The starting design is a 116-residue nanobody that lies against a largely helical face of its target, a PadR N-terminal domain-containing transcription regulator from unclassified Candidatus Bathyarchaeota.

Target sequence: MPKPQGSCGATKMKILAIISNNGDDGQESYGYDIWRTMKESFHIYLDDKDIGNVYHHLNDLCALNYVSRDDSVPDGRCFYNVTDEGRAVKTKYSQYVEILKSGK

Starting nanobody: EVQLVESGGGLVQAGGSLRLSCAASGSIGDVEGMGWYRQAPGKQRVVVASINSNGRTNYSNSVKGRFTISRDNAKNTVYLQMNSLKPEDTAVYYCWLLTESFDTYWGQGTQVTVSS

A model of the two together, with the target as the first chain:
């Protein structure tokens, strides 16, 4: 099972913000890079085993069509984009986008 | 503070139908989306169907045309109508819910077994 129930709405919002911000900059979003940005920009203590939780959140976001997964790259990794539906809820995560932009 | 209760699972012959229900209770607030995952023995949990707050649905390719997700917003209840069931549909089916604050809740699952 993923993280304990009811625990991490902010985590999904931060993930959306990272993917949205990368897309604004023309950058691709890979799971490892999302995990690293969670640690560096949002000051969340995560060890290496916690990358699985990031993927569980990504799966949830994909299931509701807020994020799309593209597995067409030849190196076997997936990259992620915010969908039109994910952009429509930007007010829920825009504060985190501002944090990402200001930390650069 | 939110509970999800699945019902409607069981044993059914191939070609048959089942209707799953998932009722959310507790201090729910506004719901951004609800959906169903399933997990077959020895397999990863995979998406089956979802419905978001705008009413848009999403289905895995393996269930398109056979399964229909619907939602009763007044009751915070999601349904999965499963028609033309195949043995490959045998799994534990989990309801889940995403609140407007993006908190995630999961049910304990209901077993669906499709015999050949």

Residues are numbered sequentially along each chain, not by an antibody scheme. In the binder's CDR3, F102 nestles among target G9, K12, M13, L16, L61, Y66 and K92, while W96 and L98 rest on target L64. E32 in CDR1 forms a salt bridge with target K92, and R56 in CDR2 forms another with target E85. All structures and effects described here come from computation, with no experimental measurement behind them.

## Positions 34 and 102

What happens when M34→E/F102→Q makes two hydrophobic binder residues polar? Computed binding goes down. M34 in CDR1 only grazes target L64, whereas F102 has extensive, largely nonpolar surroundings. The variant cannot be placed reliably, so its new contacts are unknown. Losing the ring's packing is a plausible cause, but the new charge at 34 may also matter.

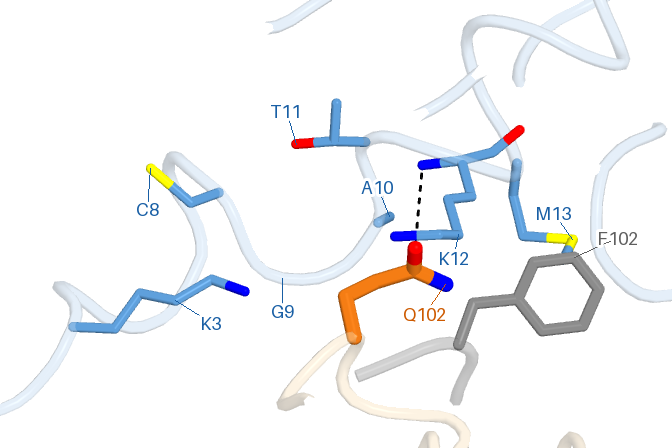
F102→Q is shown near target G9, K12 and M13, with the old side chain gray, the new one orange and target residues blue. In every panel, a dashed line is a polar contact in that particular model; a bond that most other predictions lack is treated as absent in the text.

## Leucine at 33

How does G33→L, which gives a CDR1 glycine a branched side chain, fare? The predicted effect is negative. Glycine barely reaches target L64, and although leucine might seem a natural partner for that residue, no dependable binding mode emerges. The contacts leave the loss unexplained.

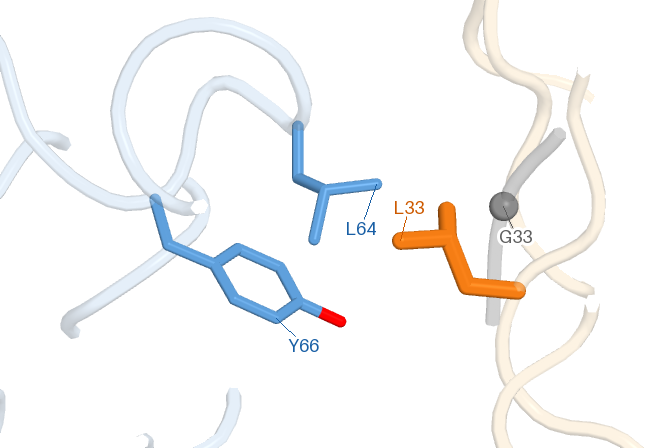
G33→L is shown beside target L64 and Y66.

## Positions 102 and 103

What does F102→N/D103→S do to CDR3? The variant is predicted to bind more weakly, and its placement is uncertain. Asparagine is probably too small and polar to replace the ring against target M13, L16 and Y66. The aspartate that hydrogen-bonds to the backbone of target G9 goes too, so either mutation could be responsible.

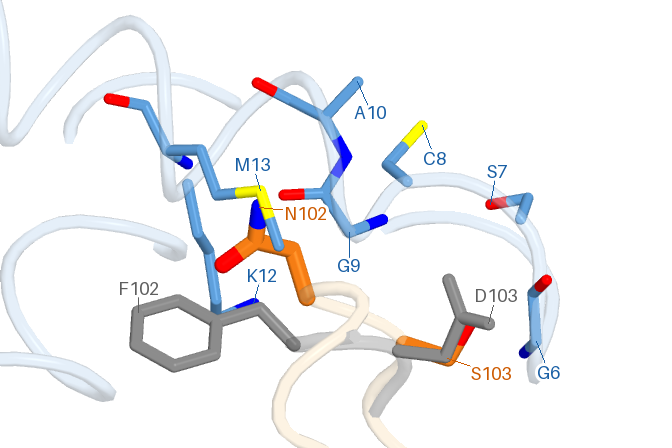
F102→N/D103→S is overlaid on the earlier pose, near target G6, G9, K12 and M13.

## Lysine at 33

And what of G33→K? Computed binding is essentially unchanged, so the starting design remains the current lead. Where glycine hardly makes contact, lysine hydrogen-bonds to the backbone of target L64 and forms a salt bridge with target E85.

The pose shifts, however. Binder R45 gains a salt bridge to target D60, but binder Y37 loses its hydrogen bond there, and binder E32 loses its bonds to target Y66 and K92. The gains and losses appear to cancel.

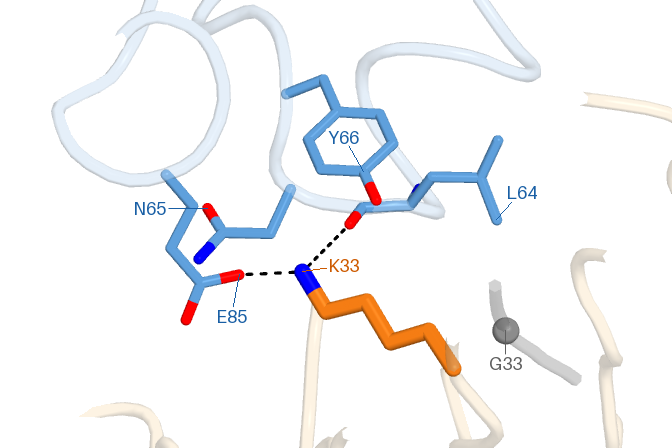
G33→K is shown with target L64, N65, Y66 and E85.

## Positions 52 and 98

Does N52→D/L98→V help or hurt? The pair is computed to be unfavorable, with no trustworthy pose. N52 in CDR2 lightly brushes target L64 and E85, so an aspartate might be repelled by the glutamate. Valine, meanwhile, shortens the CDR3 side chain that rests on target K12 and L64. The two effects cannot be separated.

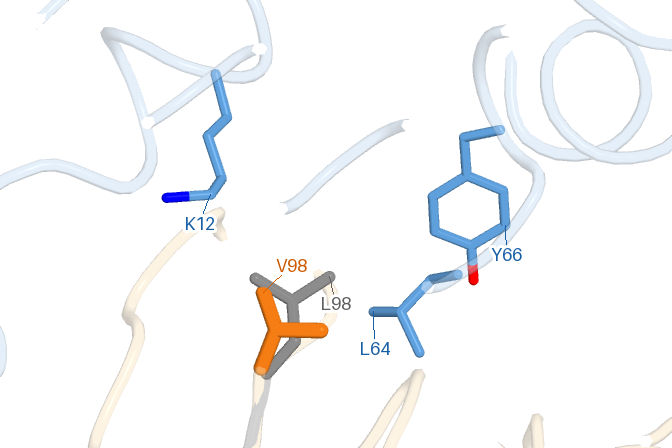
L98→V is overlaid on the earlier pose beside target K12, L64 and Y66.

## Positions 56 and 102

How does the interface take the aliphatic pair R56→L/F102→I? This variant is inferior by the score, and its geometry is unresolved. Leucine cannot keep the arginine's salt bridge to target E85. Isoleucine is still hydrophobic, but its short, branched shape may fit poorly where the ring sits. Either change could account for the drop.

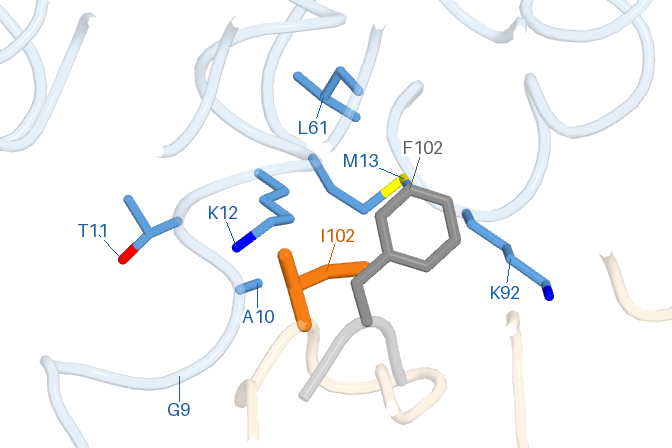
F102→I is shown among target G9, K12, M13, L61 and K92.

## Positions 58, 98 and 102

What follows from N58→H/L98→I/F102→M? Computed binding goes up, and this variant becomes the current lead. In CDR2, N58 only skims target C62 and A63, whereas histidine lies against target N65 and hydrogen-bonds to it. I98 keeps target L64 and exchanges K12 for D60. M102, flexible and nonpolar, retains target G9, K12 and M13, and its backbone bonds to K12.

Elsewhere, binder N52 gains a hydrogen bond to the backbone of target L64, while binder E100 loses its backbone bond to target K92. No single mutation can claim the improvement.

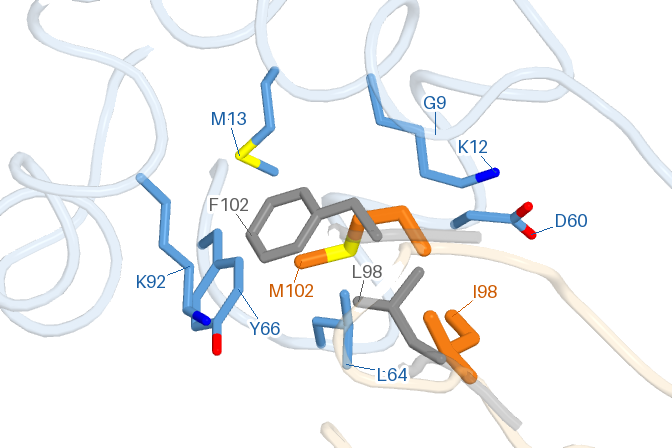
L98→I/F102→M is shown with target G9, K12, M13, D60 and L64.

## Positions 56, 103 and 104

Which way does R56→T/D103→G/T104→D move the current lead? The predicted effect is strongly negative, and no clear pose is found. Threonine gives up the salt bridge to target E85, and glycine may loosen CDR3, though D103 now has little target contact. Binder T104 hydrogen-bonds to target K12 and D60, so an aspartate there could set two negative charges side by side.

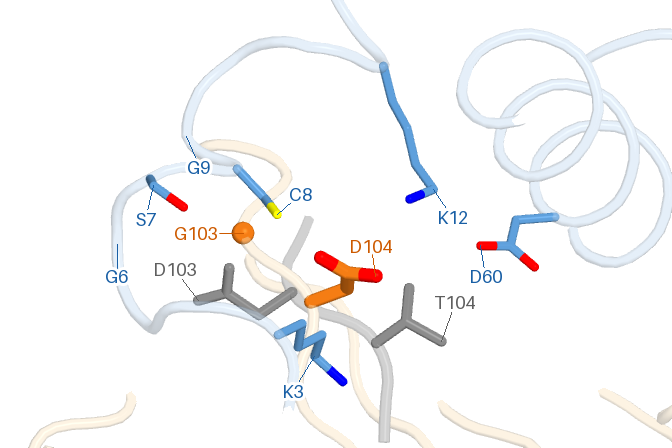
D103→G/T104→D is shown near target G6, S7, K12 and D60.

## Lysine at 98

What if I98→K puts a positive charge in CDR3? The variant is predicted to bind much more weakly. Isoleucine lies against target D60 and L64, so a salt bridge to D60 is imaginable, but no credible arrangement appears. Burying a charge beside L64 may cost more than any pairing repays.

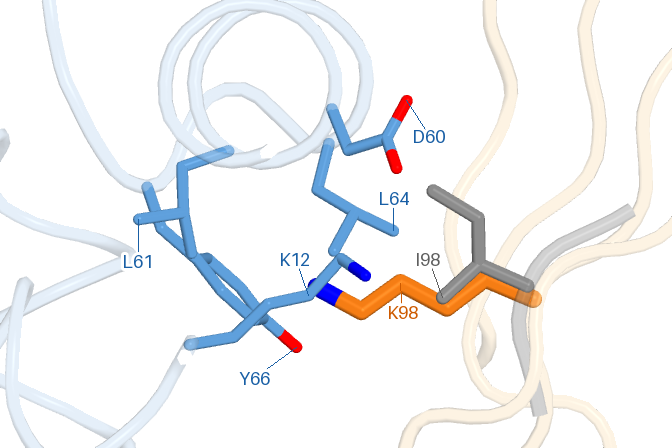
I98→K is overlaid on the earlier pose among target K12, D60, L64 and Y66.

## Positions 50, 103 and 104

How does S50→A/D103→N/T104→F compare? It is far inferior by the score and cannot be positioned with confidence. Alanine lacks the hydroxyl that links CDR2 to the backbone of target A63, and phenylalanine lacks the one that links CDR3 to target K12 and D60. Asparagine also removes a charge near target G6 and S7. Any of these losses may contribute.

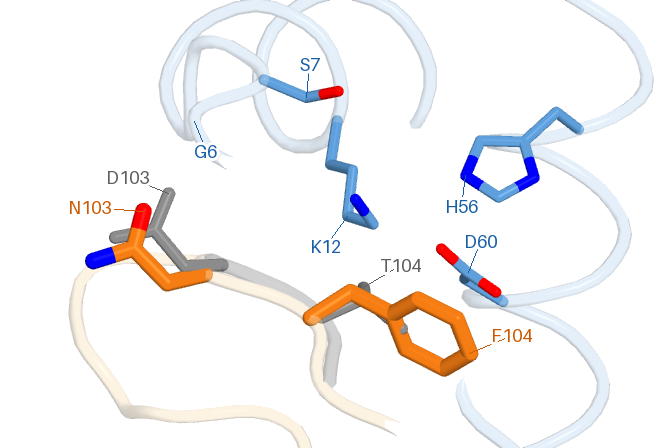
D103→N/T104→F is overlaid on the earlier pose near target G6, K12, H56 and D60.

## Isoleucine at 32

What does E32→I, a hydrophobic swap in CDR1, bring? Computed binding falls, and the pose becomes doubtful. In the current lead, E32 rests on target L64 and Y66, hydrogen-bonds to Y66 and pairs with K92. Isoleucine could offer packing but neither polar interaction, which probably explains the decline.

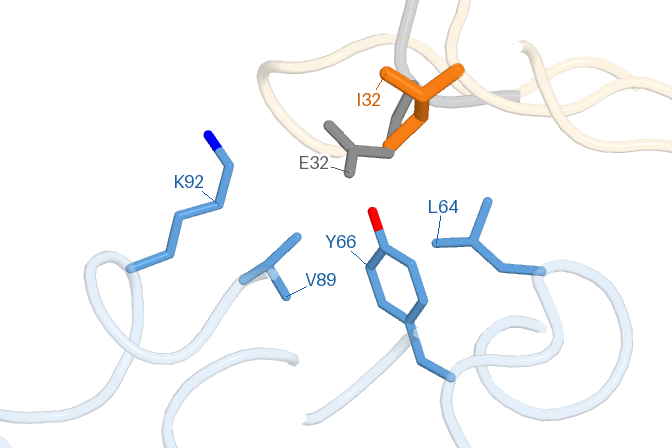
E32→I is shown with target L64, Y66, V89 and K92.

## Tyrosine at 52

What happens when N52→Y places an aromatic ring in CDR2? The variant is predicted to bind much more tightly and becomes the current lead. Like asparagine, tyrosine hydrogen-bonds to the backbone of target L64, but it also presses against target Y66 and E85. Covering more surface while keeping that bond is the likely advantage.

The binder also shifts. Its framework R45 now touches target N59 and bonds to that residue's backbone, while its E32 leaves target L64 and Y66 to lie against K92.

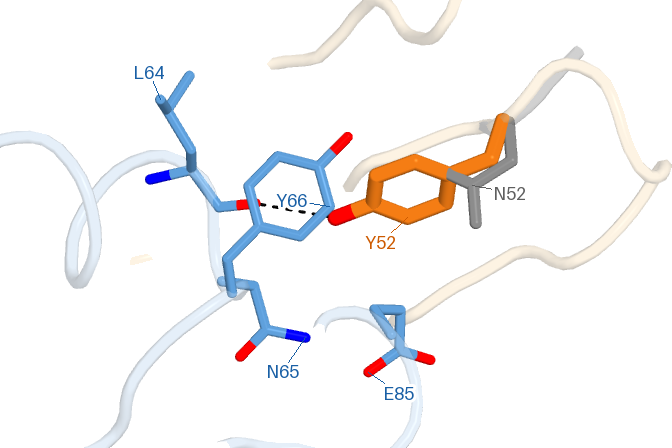
N52→Y is shown with target L64, N65, Y66 and E85, with the old binder overlaid on the new pose.

## Positions 50 and 101

Does S50→G/S101→D make a difference? The pair is computed to be favorable, and both mutations join the current lead. Position 50 now has no stable target contact as either serine or glycine. In CDR3, D101 brushes target G9 and M13 as serine does, along with A10. Binder E32 regains its hydrogen bond to target Y66 but loses its salt bridge to K92. These contacts do not clearly explain the gain.

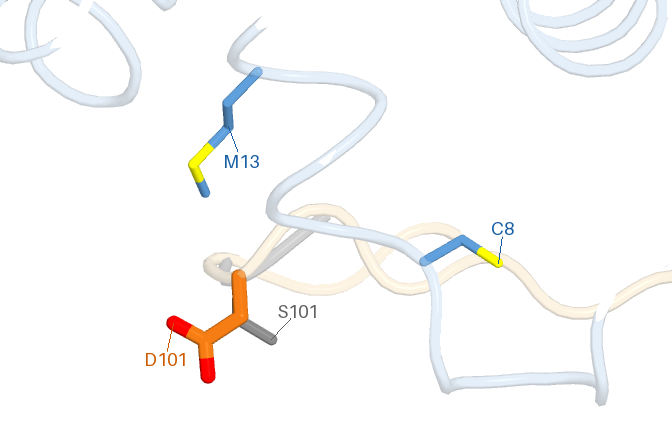
S101→D is shown near target C8 and M13.

## Asparagine at 103

What does D103→N do on its own? Computed binding goes down sharply. In the current lead, the aspartate hydrogen-bonds to the backbone of target G9, while asparagine merely grazes target C8. G9 lies near the start of a helix, where exposed backbone NH groups often favor a negative charge, so a neutral amide may be a poor substitute.

The pose shifts as well. Binder Y52 gains contacts with target A63 and L64, but binder R45 loses its bonds to target N59 and D60.

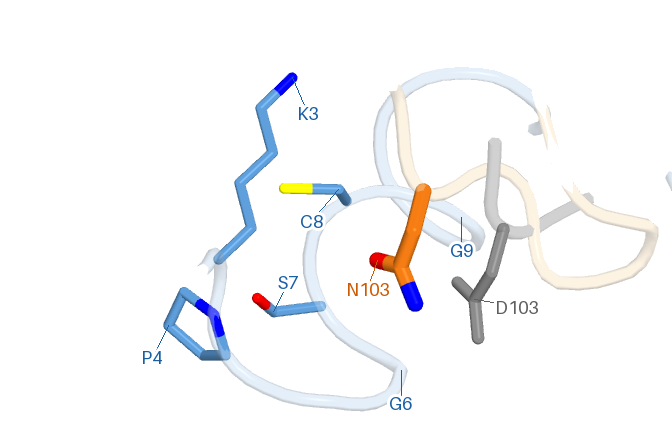
D103→N is shown beside target G6, S7, C8 and G9.

## Tryptophan at 98

How is the larger side chain of I98→W received? It is computed to be highly unfavorable. Isoleucine now sits against target Y66, and the tryptophan variant has no well-defined placement. The space probably suits a medium-sized nonpolar side chain and is too tight for a double ring.

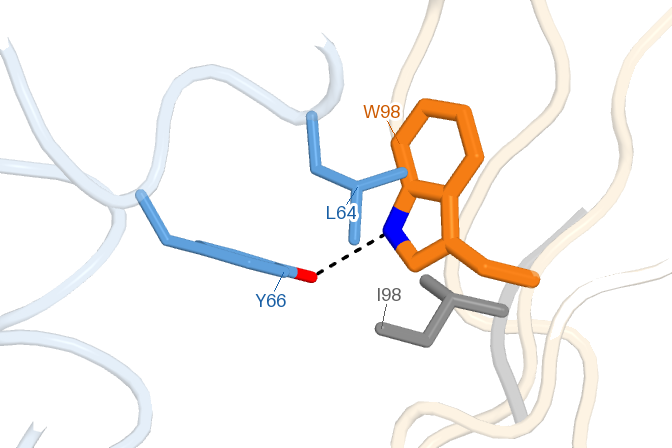
I98→W is shown with target L64 and Y66.

## Threonine at 32

What about E32→T, which keeps this CDR1 position polar? The predicted effect is negative. Glutamate hydrogen-bonds to target Y66 and lies along K92, whereas threonine scarcely reaches either. The backbone bond from binder E100 to target K92, present again in the current lead, is lost too. Together with the isoleucine result, this suggests that reach matters here.

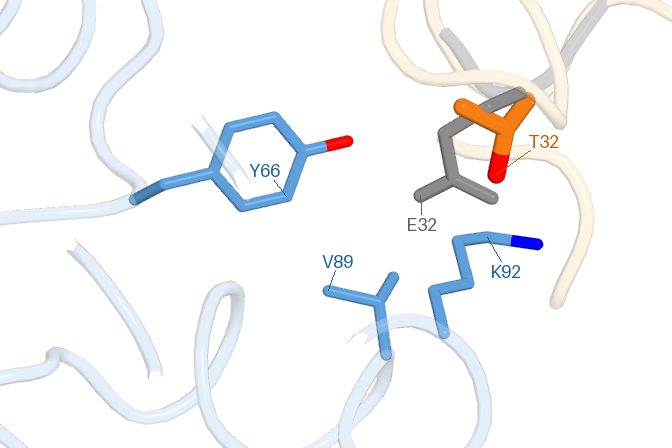
E32→T is shown near target Y66, V89 and K92.

## Positions 52, 56 and 103

Where does Y52→F/R56→K/D103→P leave the binder? It is predicted to bind far more weakly, with no reliable pose. Phenylalanine lacks the hydroxyl for bonding to the backbone of target L64. Lysine keeps the charge but may not span target D84 and E85 as arginine now does. Proline removes the carboxylate facing target G9. Their separate shares are unknown, although changing D103 alone is already costly.

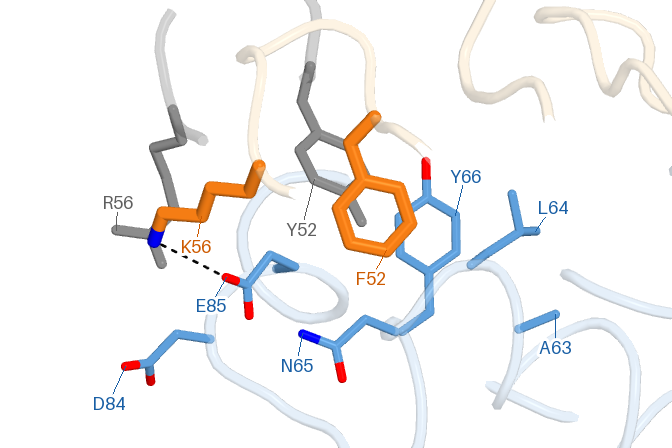
Y52→F/R56→K is shown with target L64, Y66, D84 and E85.

## What the target wants

The best design overall carries S50→G/N52→Y/N58→H/L98→I/S101→D/F102→M. It is far superior to the start by the score, and its interface is predicted with confidence.

Final nanobody: EVQLVESGGGLVQAGGSLRLSCAASGSIGDVEGMGWYRQAPGKQRVVVAGIYSNGRTHYSNSVKGRFTISRDNAKNTVYLQMNSLKPEDTAVYYCWLITEDMDTYWGQGTQVTVSS

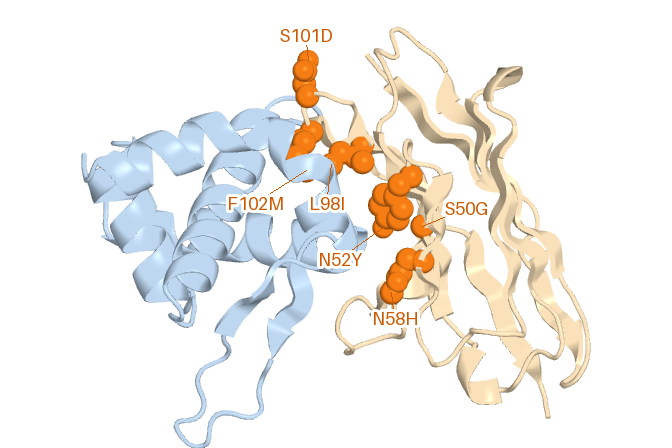
The whole final complex is shown with the target pale blue, the binder pale orange and the side chains that differ from the start as orange spheres.

The predictions favor a binder that covers target A63, L64 and Y66 with nonpolar surface, supplied here by Y37, V47, W96, I98, T104 and W106, and surrounds that patch with polar contacts. Single mutations give the clearest preferences. Position 52 benefits from a tyrosine that both packs and hydrogen-bonds, 103 favors an aspartate facing the backbone of target G9, and 32 favors a glutamate long enough to reach target Y66 and K92. Position 98 prefers a medium-sized aliphatic residue.

Other preferences rest on combined mutations and are less certain: methionine at 102 against target M13 and L16, histidine at 58 beside target N65, and arginine at 56 opposite target D84 and E85. Glycine at 50 and aspartate at 101 are favored together, without an evident reason in the contacts.

The predictions argue against lysine or tryptophan at 98, leucine at 33, short branched residues at 32 and loss of the charge at 103. They also favor judging each mutation across the whole interface, since a new bond in one place can come with a shift that breaks bonds elsewhere.